# Mutating a nanobody against a Halobacteriovorax protein

The starting design is a nanobody whose three CDR loops sit against a helical, lysine-rich surface. Its target is the large polyvalent protein associated domain-containing protein from an unclassified Halobacteriovorax, possibly just one domain of it.

Target: MKKSFTFASHNKAPERNIDSIKFEVKKYITRERKKKLPEGTDYWDFDCKIGADESVSEKIDLKEIGKNIDNLFTEGHSGFYLEILAKAAYKSNVKETTKKK

Starting nanobody: QVQLVESGGGSVQAGGSLRLSCAASGSTYRIDNMGWFRQAPGKEREGVAALDTIFGTTYYADSVKGRFTVSLDNAKNTVYLQMNSLKPEDTALYYCAAFVDTIGSPLPPSEVDYWGQGTQVTVSA

In silico complex, binder last:
């Protein structure tokens, strides 16, 4: 998913529209998780980005999407950009992240 | 299909604490909310607490806010209910519940897709 959302709606309060947006995002994630995994992979992971628009979007964890949507609304933005890309992942092949400098 | 197994019920005196657990198994990828309902004798089943399994949003009935805490261990597909400052009116059969394709608050019992068997909580005066 790569999509821009608006908080304003002609016929709803912004809070109701936010609930509908969160539902759409959850439906997307559950559909992606249902898809057959490529051979040799263990689960579906997700690369997520959010921002006031695409050019200022930053990486976030999947579980932070709801909080980030709420924060963008309370900060006065008219909408936001959300990117969610599914990727097949391995539990036993956790890449070493460097801590040595 | 989803199966739900509750544990942790029992008897305590007023002011005491209990922690309920509910493990989900089967097609758990479909679940977007999990929560707890209760039914006292002669009353209808009511929503107590629930949690969005993707975004982590929590929901509570007004009667339990500040006393009960719902939490989730995603790795175990297990939802917990920490019940503190228990009152005799909290006496009920407590049911674990799972929701699929939830819109809005997951506190109405009519929206539940899967029920557990229930675990009894008894609070003595």

Every structure and outcome here is predicted by a model, and nothing has been measured. Numbering is sequential along each chain, not by an antibody scheme.

In CDR2, Asp52 forms a salt bridge with target Lys26, Ile54 rests against that lysine, and Phe55 spans two helical stretches of the target. CDR1's Tyr29 meets target Lys34, while CDR3's Asp101 and Ile103 lean on target Phe23. Each trial mutates the baseline, meaning the best nanobody so far.

## Trial 1: D52L, F55N

D52L removes the acid paired with target Lys26, and F55N replaces the ring against target Lys22, Val25, Lys26, Ile65 and Gly66. The variant comes out behind in the prediction. It has no reliable pose, plausibly because a charge pair and nonpolar packing disappear together.

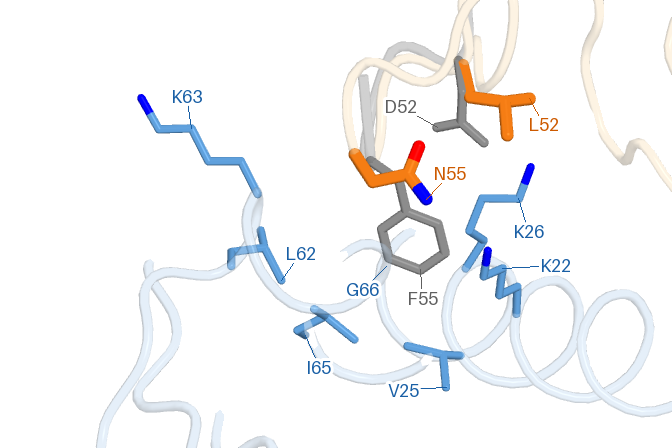
F55N and D52L overlaid on the baseline pose near target Val25 and Lys26, with old side chains gray, new ones orange and target residues blue. These views use one predicted model apiece and draw its polar contacts as dashes; the discussion ignores those that don't recur across predictions.

## Trial 2: Y29W, I54F, D101G

The original residues contact target Lys34, Lys26 and Phe23, respectively. Replacing them is predicted to be damaging. The nanobody's placement becomes uncertain, perhaps because the larger rings crowd the site or glycine loosens CDR3.

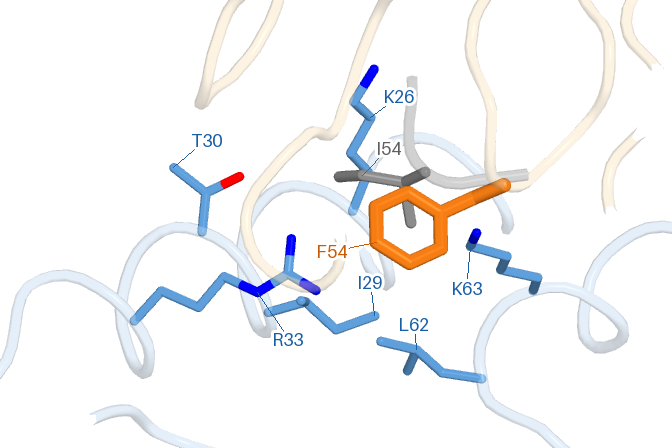
I54F beside target Lys26, Ile29 and Arg33.

## Trial 3: I54K, F55I, T102K

Ile54 and Phe55 both lie against target Lys26, while Thr102 grazes it and target Phe23. This combination underperforms in silico. No dependable pose emerges, and repulsion between the added lysines and the target's own is a reasonable guess.

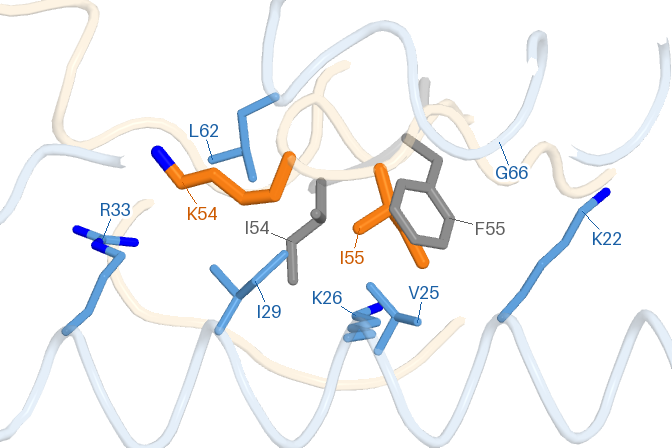
F55I and I54K near target Lys22, Val25 and Lys26.

## Trial 4: Y29F, N33S, I103M

Tyr29 touches target Lys34, Asn33 brushes target Lys26, and Ile103 meets target Phe23. The prediction puts the variant behind the baseline. Without a trustworthy pose, contacts cannot explain why.

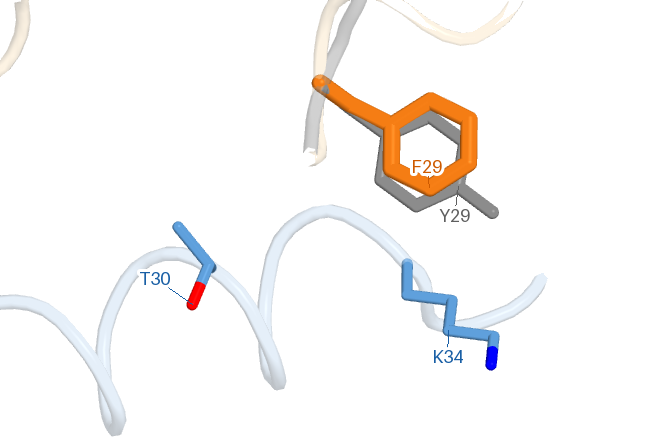
Y29F overlaid on the baseline pose beside target Thr30 and Lys34.

## Trial 5: D52Y, F55D, D101E

These mutations replace the salt bridge to target Lys26, the ring between the helices and the acid against target Phe23. They are predicted to be damaging, and the docking is unresolved. Losing the bridge or putting a charge near target Val25 and Ile65 could be responsible.

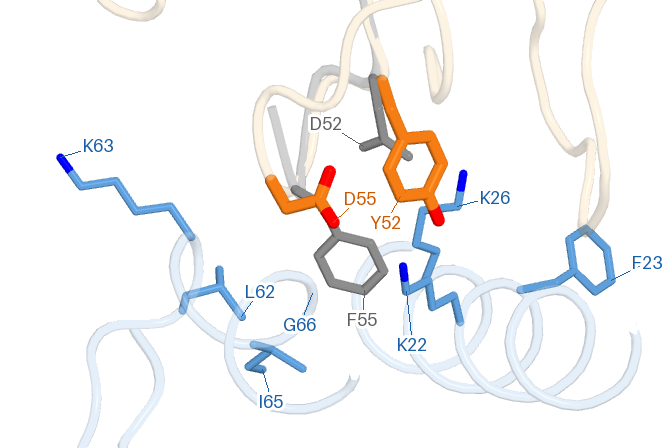
F55D and D52Y overlaid on the baseline pose near target Lys22, Lys26 and Ile65.

## Trial 6: D32Y, D52L, F55S

Asp32 lightly touches target Lys26, which Asp52 pairs with and Phe55 leans on. In silico, the variant underperforms and finds no convincing placement. It probably misses the acids, the ring's bulk, or both.

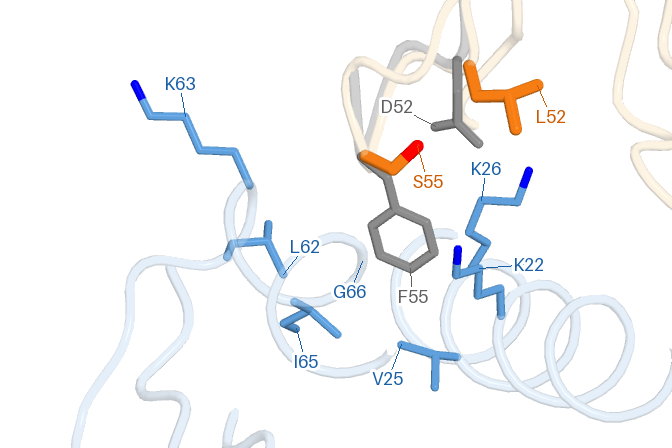
F55S and D52L overlaid on the baseline pose near target Val25, Lys26 and Ile65.

## Trial 7: D32K, D52S, D101N

Asp32 and Asp52 sit by target Lys26, and Asp101 by target Phe23. Their replacement comes out behind in the prediction, again without a clear pose. Removing three acids and adding a lysine likely suits this positive surface poorly.

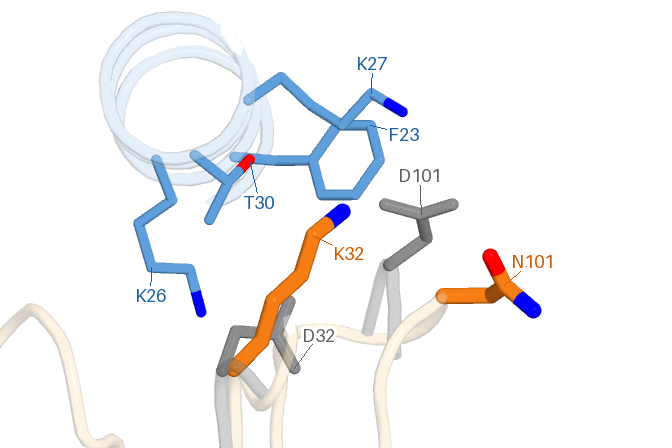
D32K and D101N overlaid on the baseline pose near target Phe23, Lys26 and Lys27.

## Trial 8: I54G, T102K

Ile54 rests on target Lys26, which Thr102 only skims. The pair is predicted to be damaging and leaves the pose uncertain. Lost packing and added positive charge are both possible causes, and the starting design remains the baseline.

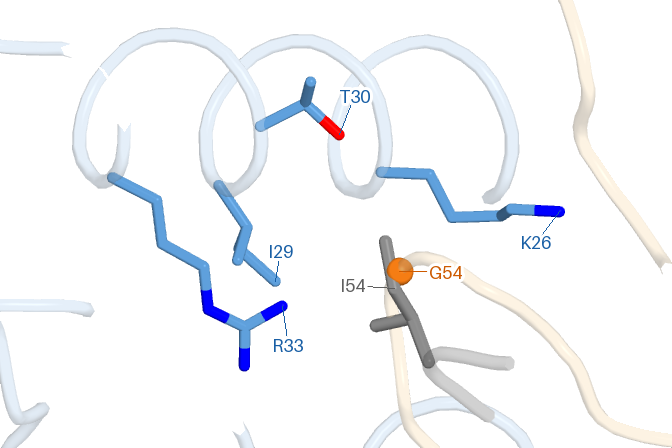
I54G beside target Lys26 and Ile29.

## Trial 9: F55I, T102M

Phe55 spans the target helices, while Thr102 has little contact with target Phe23 and Lys26. The variant outperforms in silico and becomes the baseline.

Ile55 fits against target Lys22 and Ile65, and its backbone hydrogen-bonds to that of target Gly66. The Met102 backbone bonds to target Lys26. A smaller side chain at 55 may let CDR2 seat better, though neither mutation is tested alone. F55I also appears in trial 3, which points suspicion at the lysines added there.

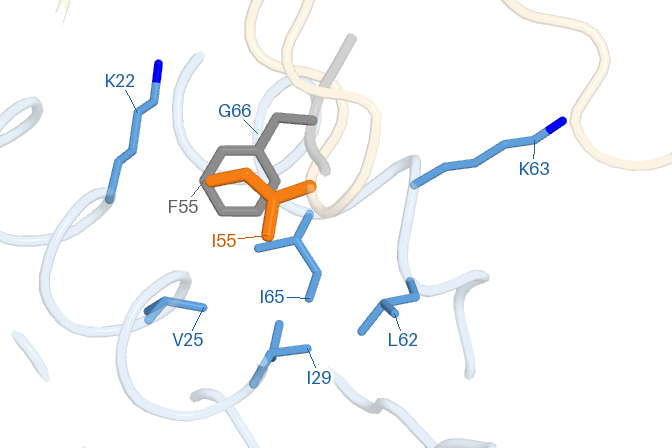
F55I among target Lys22, Ile65 and Gly66.

## Trial 10: D52Y, I55Y, G104M

Asp52 pairs with target Lys26, Ile55 bonds to target Gly66, and Gly104 grazes target Phe23. This variant comes out far behind in the prediction. No credible pose remains, suggesting too much bulk, a missed salt bridge, or both.

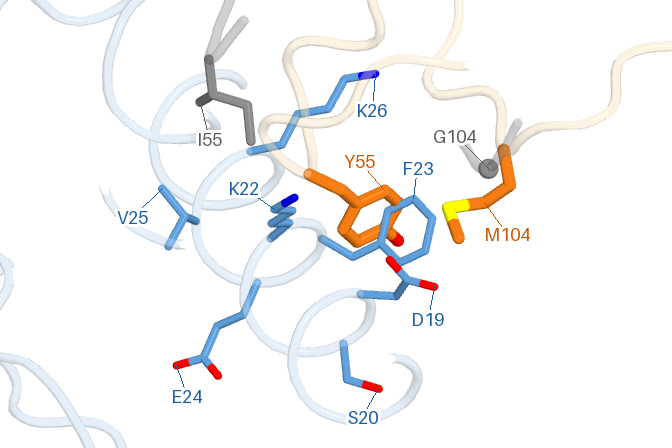
I55Y and G104M overlaid on the baseline pose near target Lys22, Phe23 and Lys26.

## Trial 11: D32T, N33D, F99M

In this baseline, Asp32 forms a salt bridge with target Lys26, Asn33 just reaches that lysine, and Phe99 has no consistent target contact. The mutations are predicted to be strongly advantageous, and all three carry forward.

Asp33 takes over the bridge, Thr32 only brushes target Lys26 and Thr30, and Met99 still makes no steady contact. Position 33 may present the acid at a better angle, although the other mutations could contribute.

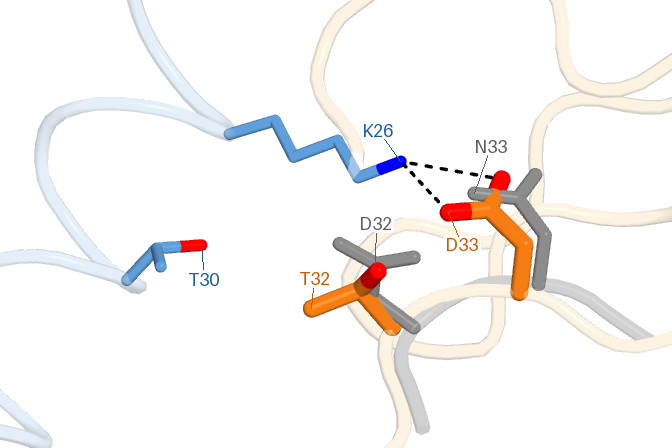
D32T and N33D beside target Lys26 and Thr30.

## Trial 12: I55L, T57S, I103V

Ile55 contacts target Lys22, Ile65 and Gly66, Thr57 skims target Lys22 and Gly66, and Ile103 now lies against target Lys26 and Lys27. The variant underperforms in silico.

Leu55 keeps the backbone bond and adds target Val25 and Lys26, Ser57 stays peripheral, and Val103 meets target Phe23 and Lys27. Other residues gain packing too, so the contacts do not explain the loss.

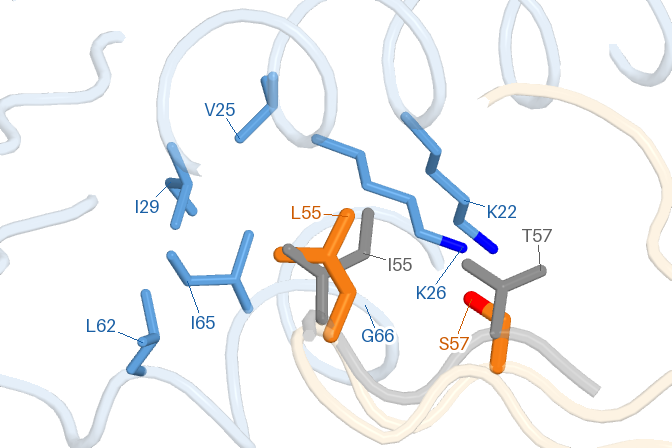
I55L and T57S near target Lys22, Val25 and Gly66.

## Trial 13: T32Y, D33G, I55V

Thr32 brushes target Lys26, Asp33 pairs with it, and Ile55 bonds to target Gly66. The prediction places this variant behind.

The pose shifts, with Tyr32 reaching target Ile29, Arg33 and Leu62, and Ile54 rather than Val55 bonding to target Gly66. Gly33 loses the salt bridge, which the new packing may fail to make up for.

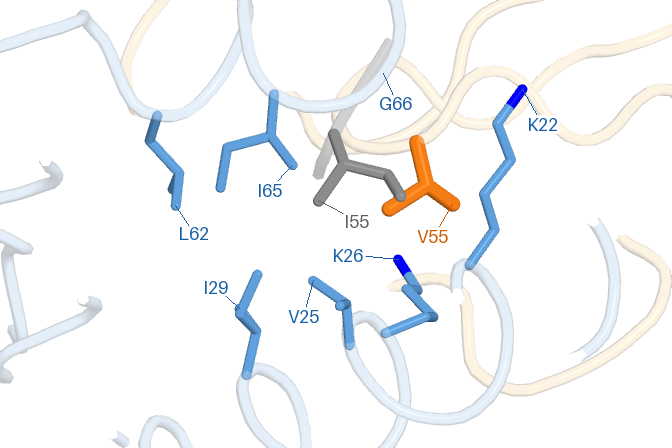
I55V near target Lys22, Val25 and Lys26.

## Trial 14: M102Q, D113A

Met102 bonds to target Lys26 through its backbone, and Asp113 has no stable target contact. The pair is predicted to be tolerated, finishing about level, so the baseline stays. Gln102 keeps the bond, presumably because it needs only the main chain.

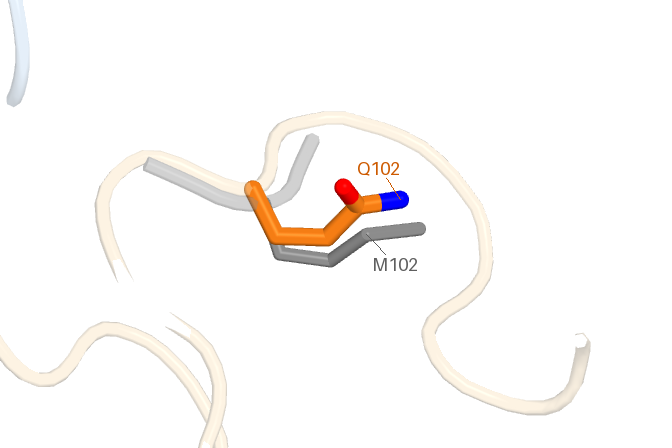
M102Q, with no target residue close enough to draw.

## Trial 15: G56S, T57I

Gly56 grazes target Lys63, and Thr57 lightly touches target Lys22 and Gly66. The variant underperforms severely in silico.

Ile57 gains packing against target Lys22 and Phe23, but Ser56 makes no steady contact, Ile55 loses its bond to target Gly66, and Ile54 leaves target Lys26. The loop may need glycine's backbone freedom, or the larger Ile57 may displace it.

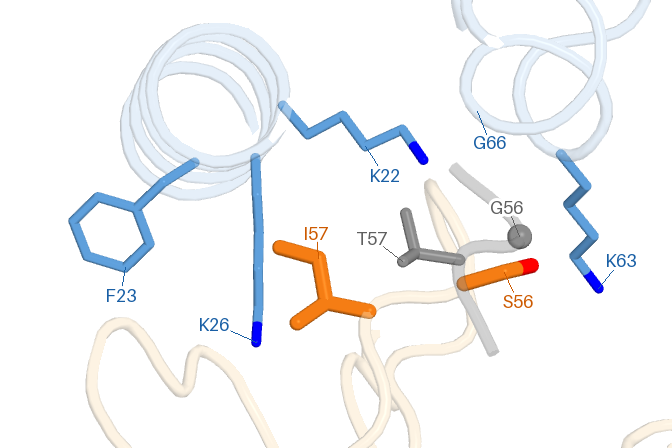
T57I and G56S near target Lys22, Phe23 and Lys63.

## Trial 16: I55F, M99F, M102R

Ile55 and Met102 make backbone bonds to target Gly66 and Lys26, respectively, while Met99 has no regular partner. The set is predicted to be damaging.

Arg102 keeps its bond, whereas Phe55 packs more broadly but loses its own. Asp101 also loses a salt bridge to target Lys34. Those polar contacts may matter more than the extra packing.

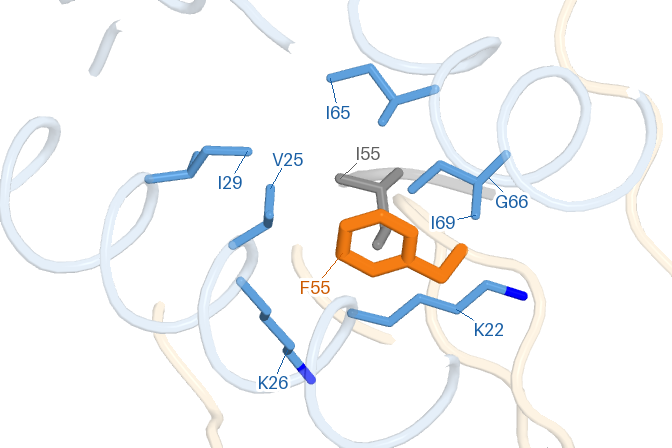
I55F among target Lys22, Val25, Ile65 and Gly66.

## Trial 17: R30G, M102Q, S105V

Arg30 holds a positive charge near target Lys34, Met102 bonds to target Lys26, and Ser105 skims target Phe23. This variant comes out ahead in the prediction and becomes the baseline.

Gly30 brushes target Arg33, Gln102 retains the backbone bond, and Val105 settles against target Phe23. Since M102Q looks neutral in trial 14, albeit alongside D113A, reduced repulsion and new nonpolar packing are the likelier reasons.

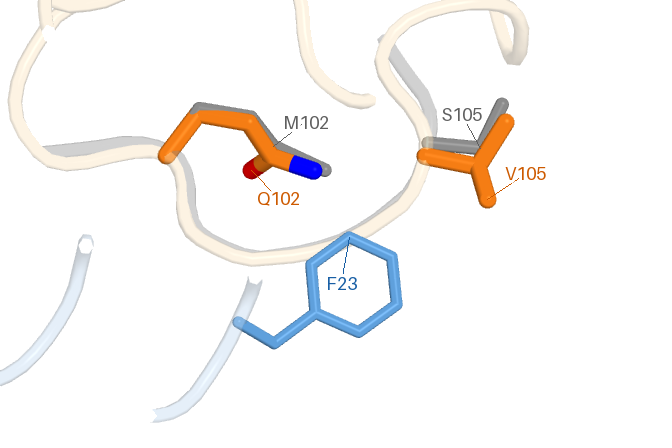
M102Q and S105V with target Phe23.

## Trial 18: Y29D, I55H, V105L

Tyr29 now hydrogen-bonds with target Arg33 and Trp44 and lies against target Arg33 and Tyr43. Ile55 sits between the helices, and Val105 touches target Phe23. The mutations are predicted to be highly damaging, leaving no reliable pose. Losing the tyrosine's network or putting polar histidine at 55 could account for this.

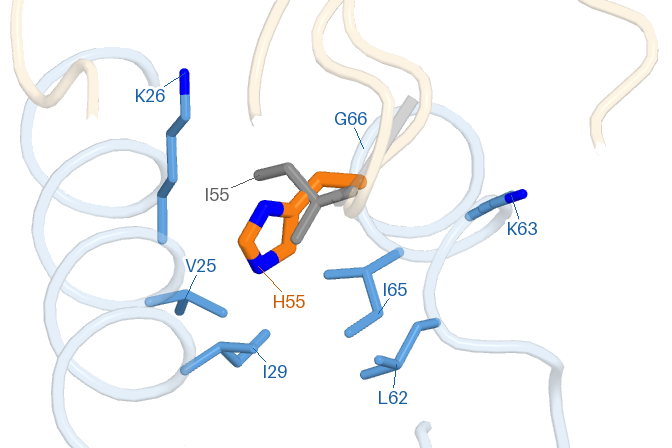
I55H overlaid on the baseline pose near target Val25, Ile65 and Gly66.

## Trial 19: D33Y, I55M, T57A

Asp33 pairs with target Lys26, while Ile55 and Thr57 both rest against target Lys22. The variant falls far behind in the prediction and cannot be placed with confidence. The missing acid is one suspect, and altered CDR2 packing is another.

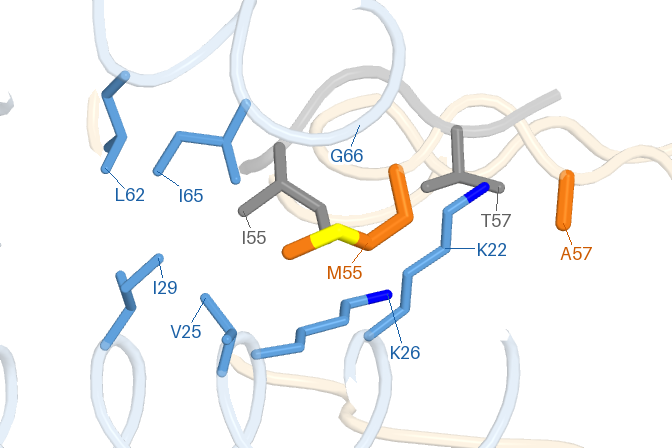
I55M and T57A near target Lys22, Ile65 and Gly66.

## The final design

The best design is the trial 17 variant, which far outperforms the start in silico. It carries R30G, D32T, N33D, F55I, F99M, T102Q and S105V.

Final nanobody: QVQLVESGGGSVQAGGSLRLSCAASGSTYGITDMGWFRQAPGKEREGVAALDTIIGTTYYADSVKGRFTVSLDNAKNTVYLQMNSLKPEDTALYYCAAMVDQIGVPLPPSEVDYWGQGTQVTVSA

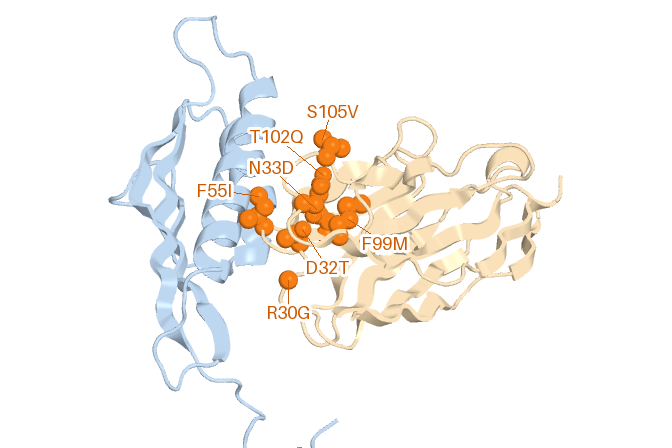
The final complex, with the target pale blue, the nanobody pale orange and side chains that differ from the start as orange spheres.

## What this target wants from a binder

The predictions favor well-placed acids: Asp33 and Asp52 around target Lys26, and Asp101 by target Lys34. Position 102 bonds to target Lys26 through its backbone and accepts methionine or glutamine.

They also favor compact, branched nonpolar side chains. Ile54 meets target Lys26 and Ile29, while Ile103 and Val105 cover target Phe23. Ile55 fits against target Lys22 and Ile65 with a backbone bond to target Gly66, an arrangement that Gly56 and Thr57 appear to support. Tyr29 supplies an aromatic ring and hydrogen bonds around target Arg33, Tyr43 and Trp44.

The predictions disfavor removing the acids at 33 or 52, adding positive charge near the target's lysines, and trading CDR2's backbone bond for broader packing. Every trial combines mutations, so these preferences at individual positions remain inferences.